The target is the core-binding (CB) domain of the tyrosine recombinase XerC from Pseudomonas putida.

Target sequence: MKRQLEAYCAHLRNERQVSEHTLLGYRRDLEKVIAYCKEHGIAEWQALQIQQLRQLIARLHHHGQSPRSLARLLSAVRGLYRYLN

Starting minibinder sequence: MTMAELIRLLDELLGEYRRELARARISRAEREHLERQRRAYEALSEYVAEHFEALKGETDEREKARKERKLYELGSYVASRLSDIIRFMKRNR

Here is the predicted structure of the unmutated complex.
Amino acid sequence: MKRQLEAYCAHLRNERQVSEHTLLGYRRDLEKVIAYCKEHGIAEWQALQIQQLRQLIARLHHHGQSPRSLARLLSAVRGLYRYLN
Amino acid sequence: MTMAELIRLLDELLGEYRRELARARISRAEREHLERQRRAYEALSEYVAEHFEALKGETDEREKARKERKLYELGSYVASRLSDIIRFMKRNR
Repeated sequence: MKRQLEAYCAHLRNERQVSEHTLLGYRRDLEKVIAYCKEHGIAEWQALQIQQLRQLIARLHHHGQSPRSLARLLSAVRGLYRYLN
Repeated sequence: MTMAELIRLLDELLGEYRRELARARISRAEREHLERQRRAYEALSEYVAEHFEALKGETDEREKARKERKLYELGSYVASRLSDIIRFMKRNR
């Protein structure tokens, strides 16, 4: 999972002129998803189910993550899956 | 407004967003970006609706009010973002 995150970040930096600030935000968001997956025995991006992503959103919201951060996380996840396909 | 009204507003805005996205004269890259945002906001809207429904089971009135407020803040953010993007798309017909 981490290796594909690194490849995606390099893609965003090199091919779409994504700002450093935006890239750091997406990276932080996707690292939270990786950490969640490790806790739940999910070893691959394709094994993460929508129900598990919803549970992560609920946990982050409960722990005080801002609406903006939650929206950015979901956008980052969708961007990564599009990149991997 | 009430949570029920906010959730109804979110549904209306998501529908309008989809319709305006079909009509906007924008680049392919920008259309793909806006569609990704639509799906992210749709997921958050569904989260708000589902968790508001779940609050019926909350017996602690203080926690119920606190959780409802946090859901309202999230739903209000989503409504604001959807409205801004819809306005942008209407300018680019």

All structures and binding outcomes here are computational predictions, and none comes from an assay.

## Design 1: Y77I

In the starting binder, our first incumbent, Y77 on helix 3 rests against target P67 and R68. Provided Y77I is present, the binder's hold is predicted to loosen greatly. The variant has no reliably modelled position on the target, so we cannot read its contacts. A short, branched isoleucine probably cannot cover the surface that the tyrosine ring does.

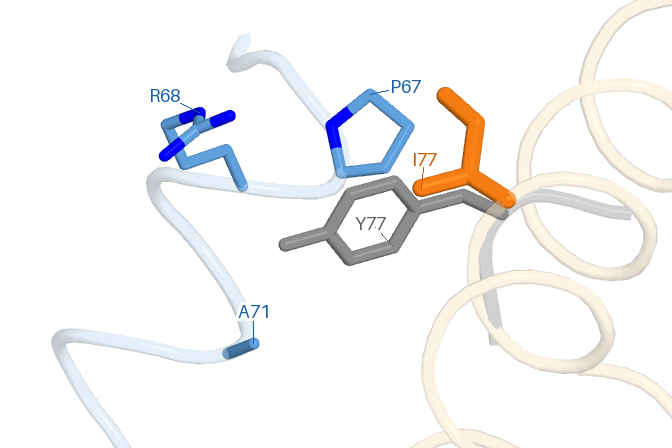
Y77I, laid onto the incumbent's pose near target P67, R68 and A71, with the old side chain gray, the new one orange and target residues blue. Throughout, dashed lines are the polar contacts of just the one model drawn; the description keeps to bonds found in a majority of the models.

## Design 2: K70T

Binder K70, also on helix 3, makes a hydrogen bond through its backbone to target H61. K70T yields a binder expected to grip far less firmly than the incumbent. No trustworthy complex emerges. Threonine has the same backbone groups, so the loss may reflect its shorter reach or its poorer fit to a helix.

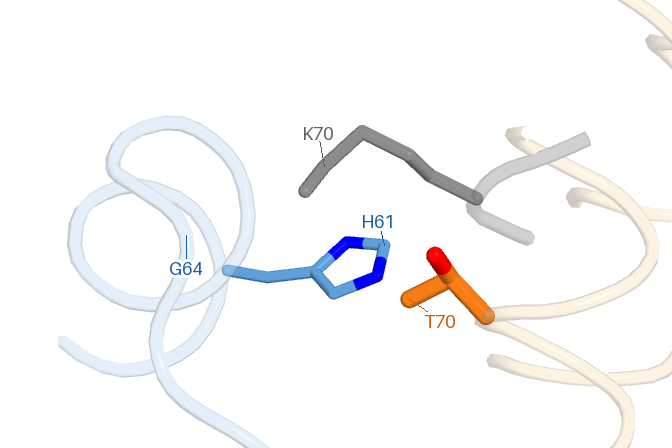
K70T beside target H61 and G64.

## Design 3: Y47K

On binder helix 2, Y47 lies against target I57, A58 and H61, and hydrogen-bonds to that histidine. Evaluating Y47K suggests much poorer predicted binding. The variant's placement is uncertain, but a flexible, charged lysine is plausibly a poor substitute for a ring on this partly nonpolar patch.

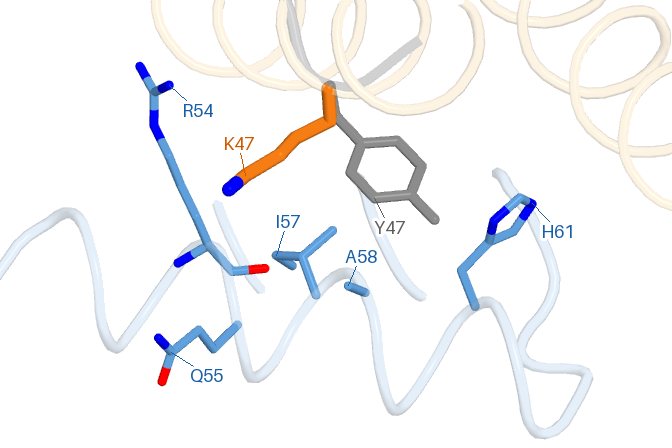
Y47K, laid onto the incumbent's pose, with target R54, Q55, I57, A58 and H61.

## Design 4: E50W

Binder E50, on helix 2, only grazes target R54. For predicted binding, E50W is very harmful. The bound arrangement is unresolved. The bulky indole may not fit, and the change also removes a negative charge near an arginine, an attraction that needs no close contact.

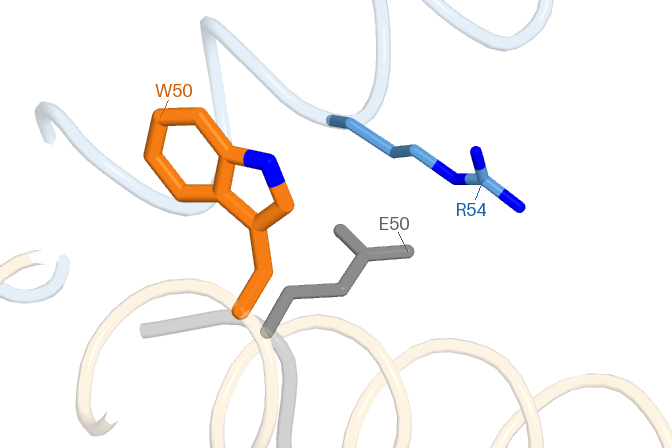
E50W beside target R54.

## Design 5: K70H

This change puts histidine in place of the binder lysine whose backbone bonds to target H61. Judged against the incumbent, the K70H variant's computed hold is far looser. It cannot be placed with confidence. Histidine and threonine both lack lysine's length and dependable positive charge, so either property may matter.

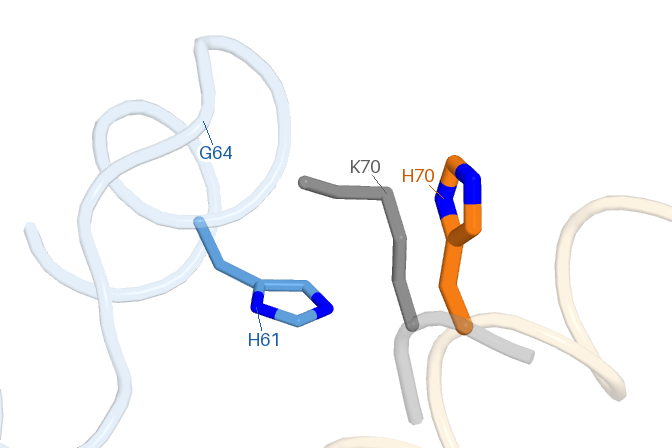
K70H beside target H61 and G64.

## Design 6: K70R

Here binder K70, with its backbone bond to target H61, becomes arginine. With K70R present, the hold is predicted to stay about the same, and the incumbent remains.

R70 keeps that bond, adds hydrogen bonds to the backbone of target H61 and Q65, and lies against target H61 and G64. Binder L71 also settles against the histidine. A long, positive side chain seems sufficient here, and the added contacts bring no evident gain.

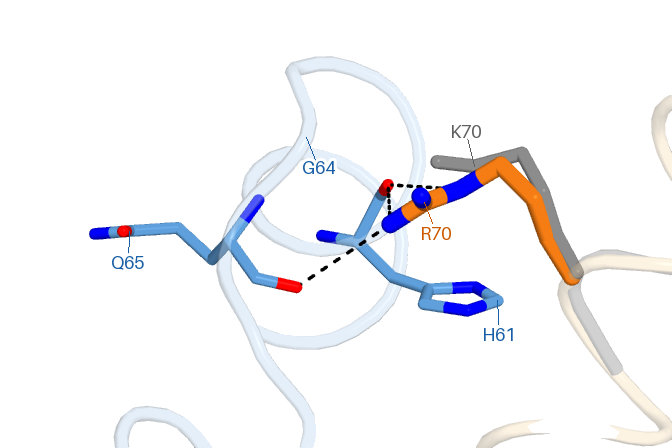
K70R with target H61, G64 and Q65.

## Design 7: L74M

Binder L74, on helix 3, touches target H61, P67 and L70. L74M yields a binder modelled to grip about as firmly as the incumbent, and it is not adopted. Methionine keeps the first two contacts but loses target L70. Binder K70 trades its own backbone bond for one to the backbone of target H61, and leans on that residue. These small shifts may offset each other.

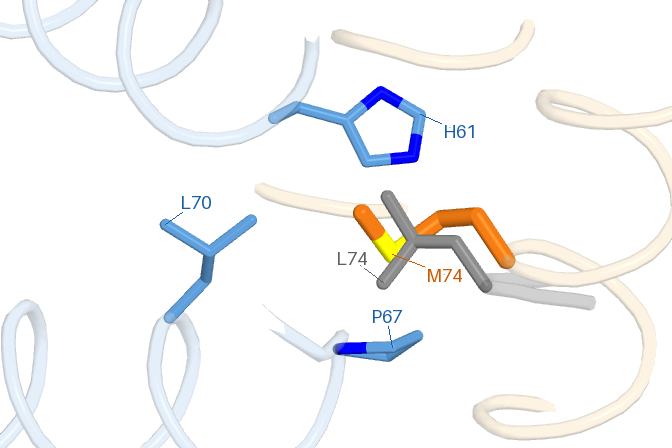
L74M among target H61, P67 and L70.

## Design 8: R69A

Binder R69, on helix 3, has no lasting contact with the target. The calculation for R69A suggests poorer binding. Alanine makes no steady contact either, so the contacts do not explain the result. An effect on the binder's own fold is one possibility.

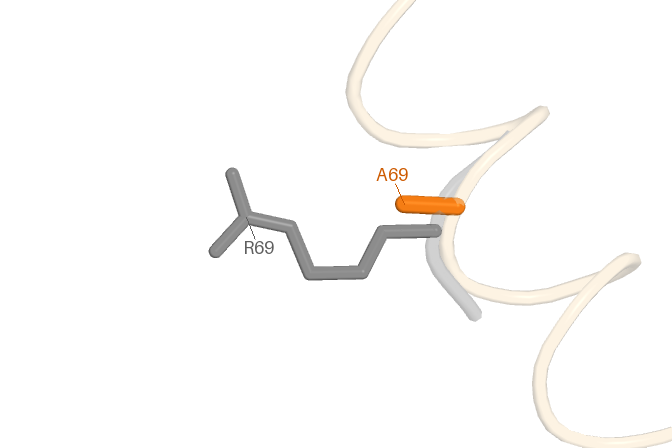
R69A, with no target residue close enough to be drawn.

## Design 9: Y77Q

Glutamine now replaces the binder tyrosine that covers target P67 and R68. For binding, Y77Q is predicted to be very damaging. There is no dependable complex to inspect. Since both polar glutamine and nonpolar isoleucine fall far short, the likely requirement is a broad aromatic face, which stacks well on proline and arginine.

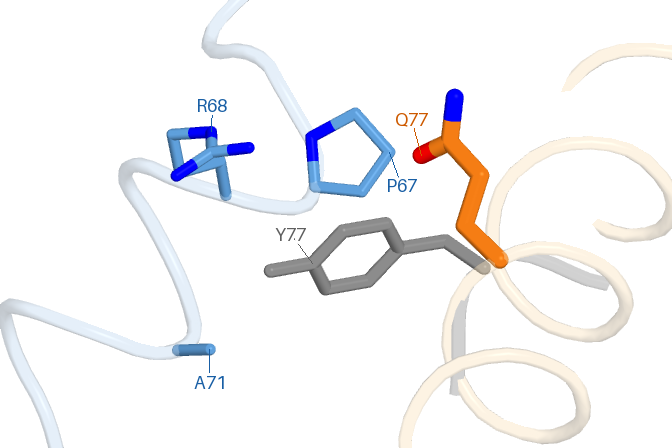
Y77Q, laid onto the incumbent's pose, with target P67, R68 and A71.

## Design 10: L71N

Binder L71, on helix 3, makes only glancing contact with target H61. Compared with the incumbent, the L71N variant's predicted hold is looser. Its position on the target is unclear. Asparagine is polar and a weak helix former, so it may unsettle this part of the binder.

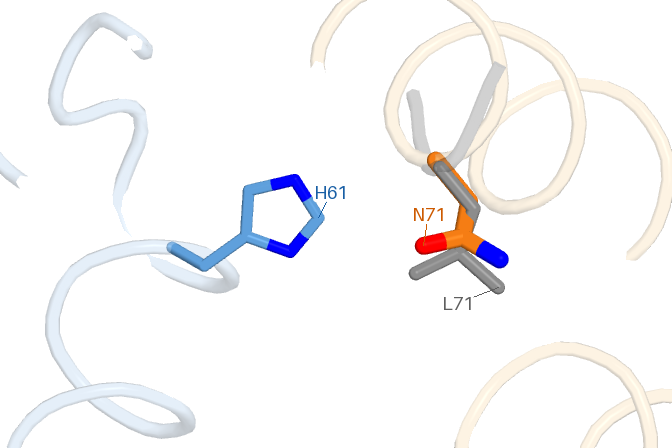
L71N near target H61.

## Design 11: L71H

The same binder leucine, at the fringe of target H61, becomes histidine. Provided L71H is present, the hold is expected to loosen. Yet H71 sits against target H61, and binder K70 gains a hydrogen bond to that residue's backbone. These gains do not account for the loss, which may instead reflect leucine's role in the binder's own packing.

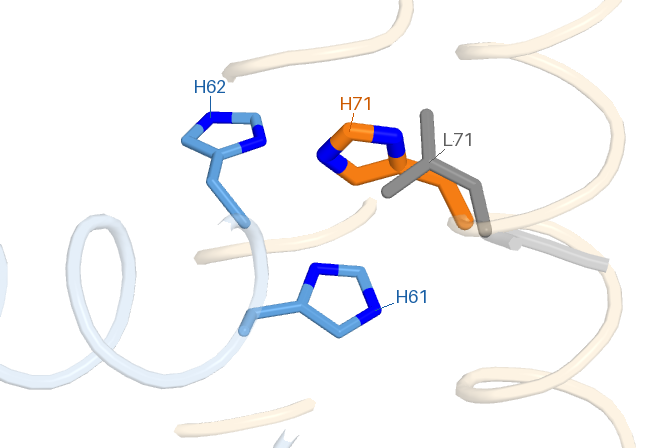
L71H near target H61 and H62.

## Design 12: Y47I

Isoleucine replaces binder Y47, which covers target I57, A58 and H61 and bonds to the last. Y47I yields a binder with a far weaker computed grip than the incumbent's. No convincing bound arrangement appears. Isoleucine offers neither ring nor hydroxyl, which suggests that nonpolar character alone is insufficient.

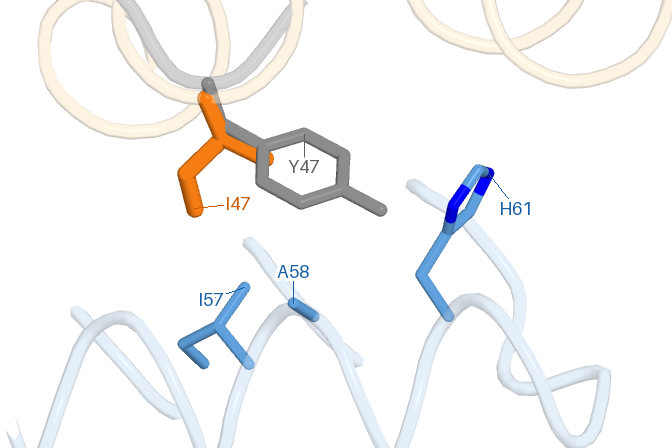
Y47I with target I57, A58 and H61.

## Design 13: L71M

Binder L71, which just brushes target H61, becomes methionine. Modelling L71M suggests poorer binding. M71 presses on that histidine, while binder K70 loses its own backbone bond and bonds to the backbone of target H61 and H62. All three replacements fare worse, even this nonpolar one, so leucine's particular shape may be what counts.

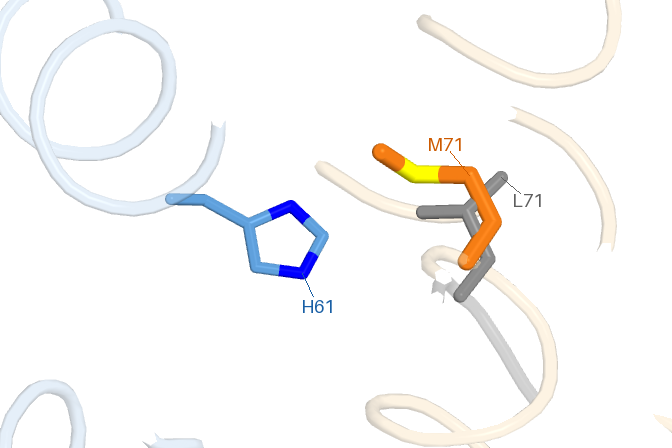
L71M near target H61.

## Design 14: Y47F

This change removes only the hydroxyl from binder Y47, which lies on target I57, A58 and H61 and hydrogen-bonds to the histidine. For predicted binding, Y47F is severely harmful. The complex is too uncertain to read. Because the ring survives, the result points to the hydroxyl, and probably its bond to target H61, as important.

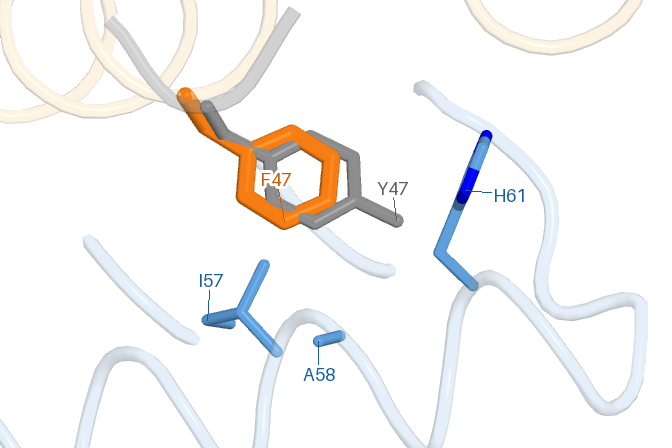
Y47F with target I57, A58 and H61.

## Design 15: E32D

Binder E32, on helix 2, lies against target R82 and forms a salt bridge with it. Judged against the incumbent, the E32D variant's modelled hold is neither clearly firmer nor looser. Aspartate preserves both interactions, so charge appears to matter more than length. The starting binder is still the incumbent.

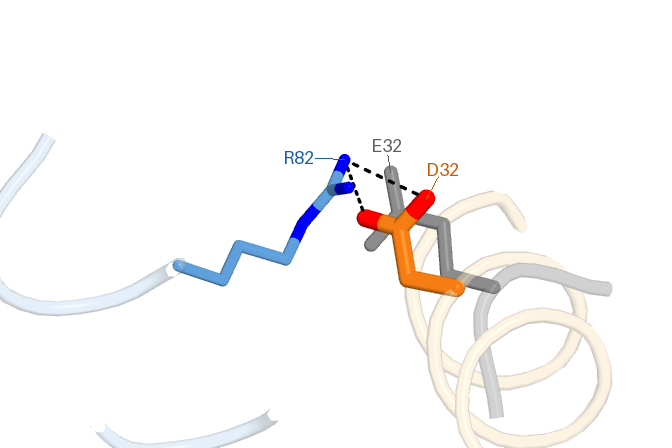
E32D beside target R82.

## Design 16: A43F

Binder A43, on helix 2, scarcely reaches target L74 and R78. Provided A43F is present, the hold is predicted to tighten greatly, and this design becomes the incumbent.

F43 nestles among target I50, L53, R54, I57 and L74. The ring probably fills a largely hydrophobic hollow that alanine's methyl group leaves open. Burying such a surface shields it from water and adds close packing, without stranding any polar group on the new side chain.

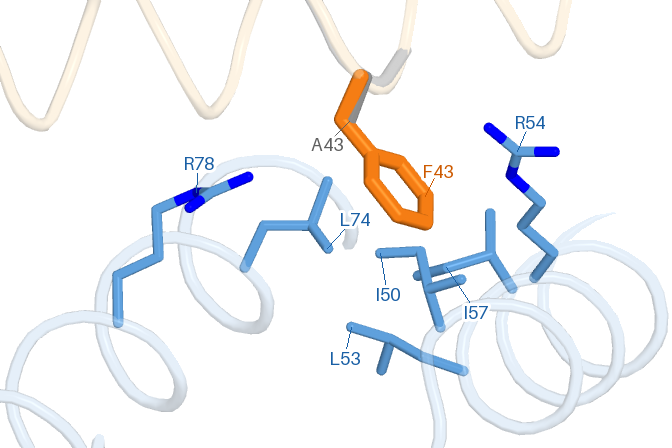
A43F among target I50, L53, R54, I57, L74 and R78.

## Design 17: Y47M

With A43F in place, methionine replaces binder Y47, which still touches target I57, A58 and H61 and bonds to the histidine. Y47M yields a binder predicted to grip far less firmly than the incumbent, so tyrosine stays.

M47 touches all three residues but lacks the hydrogen bond. Elsewhere, binder H51 meets target A58, binder K70 bonds to the backbone of target H61, and binder E73 loses contact with target P67. Together with Y47F, this suggests that packing cannot replace the tyrosine's hydrogen bond.

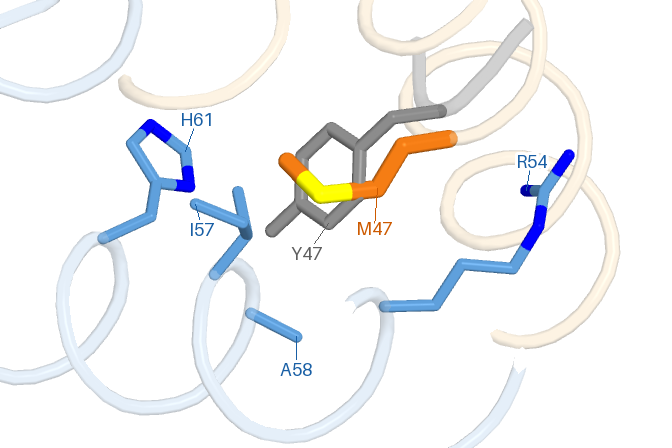
Y47M with target R54, I57, A58 and H61.

## Design 18: R36N

In the incumbent, R36 on helix 2 holds its positive charge close to target R16 and R82. For predicted binding, R36N is beneficial, and it is carried forward with A43F.

N36 hydrogen-bonds to the backbone of target S75 and rests on target R78. Binder A40 gains contact with target L74, and binder K70 bonds to the backbone of target H61. Relief of charge repulsion is a likely cause, though we cannot separate it from the new contacts.

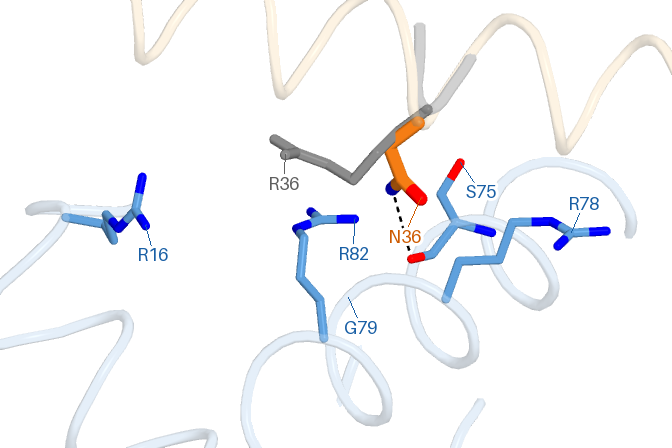
R36N with target R16, S75, R78, G79 and R82.

## Design 19: R39D

Binder R39, on helix 2, lies against another arginine, target R78. Judged against the incumbent, the R39D variant's computed hold is firmer, and the change is kept.

D39 retains the contact and adds a salt bridge with target R78. Binder E35 pairs with target R82 and binder A40 meets target S75, although binder R38 now brings a like charge near target R82. Turning a repulsive pair into an attractive one probably outweighs that cost.

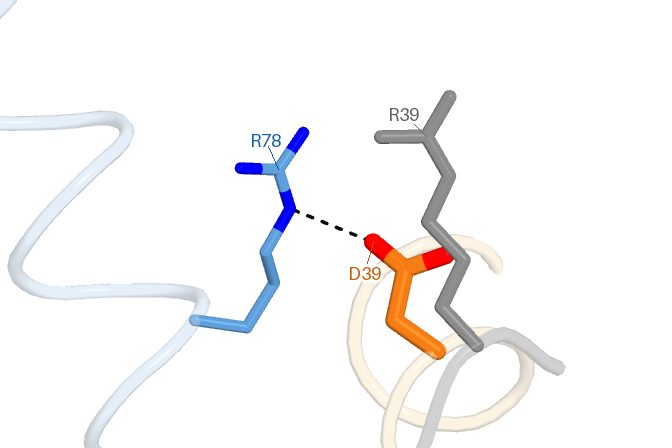
R39D beside target R78.

## What this target wants from a binder

The best design combines A43F, R36N and R39D. It is predicted to bind far better than the starting binder, and its interface is modelled with confidence.

Final sequence: MTMAELIRLLDELLGEYRRELARARISRAEREHLENQRDAYEFLSEYVAEHFEALKGETDEREKARKERKLYELGSYVASRLSDIIRFMKRNR

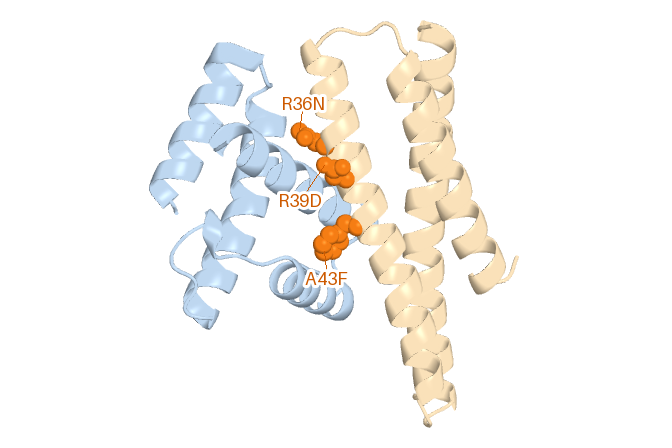
The final complex, with the target pale blue, the binder pale orange and the changed side chains N36, D39 and F43 as orange spheres.

The predictions favor a nonpolar center on binder helix 2. Phenylalanine at 43 fits among target I50, L53, R54, I57 and L74. Beside it, binder A40 touches target L74 and S75, and binder L44 touches target L70, A71 and L74, although neither position is varied here.

Around target H61 and P67, they favor tyrosine at binder 47, apparently for its hydrogen bond as well as its packing, and tyrosine at binder 77, probably for its ring. Binder position 70 suits a long, positive lysine or arginine, and 74 accepts leucine or methionine.

Facing the target's arginines, they favor acidic or small polar side chains. In the final model, binder E32 pairs with target R16, binder E35 with target R82, binder D39 with target R78, and binder E46 and E50 with target R54. The binder's neutral N36 rests on target R78 and now hydrogen-bonds to target R82.

On the binder, the predictions argue against arginine at 36 or 39, tryptophan at 50, shorter side chains at 70, and giving up Y47 or Y77. They also favor keeping R69 and L71, since a residue with little or no target contact can still matter to predicted binding.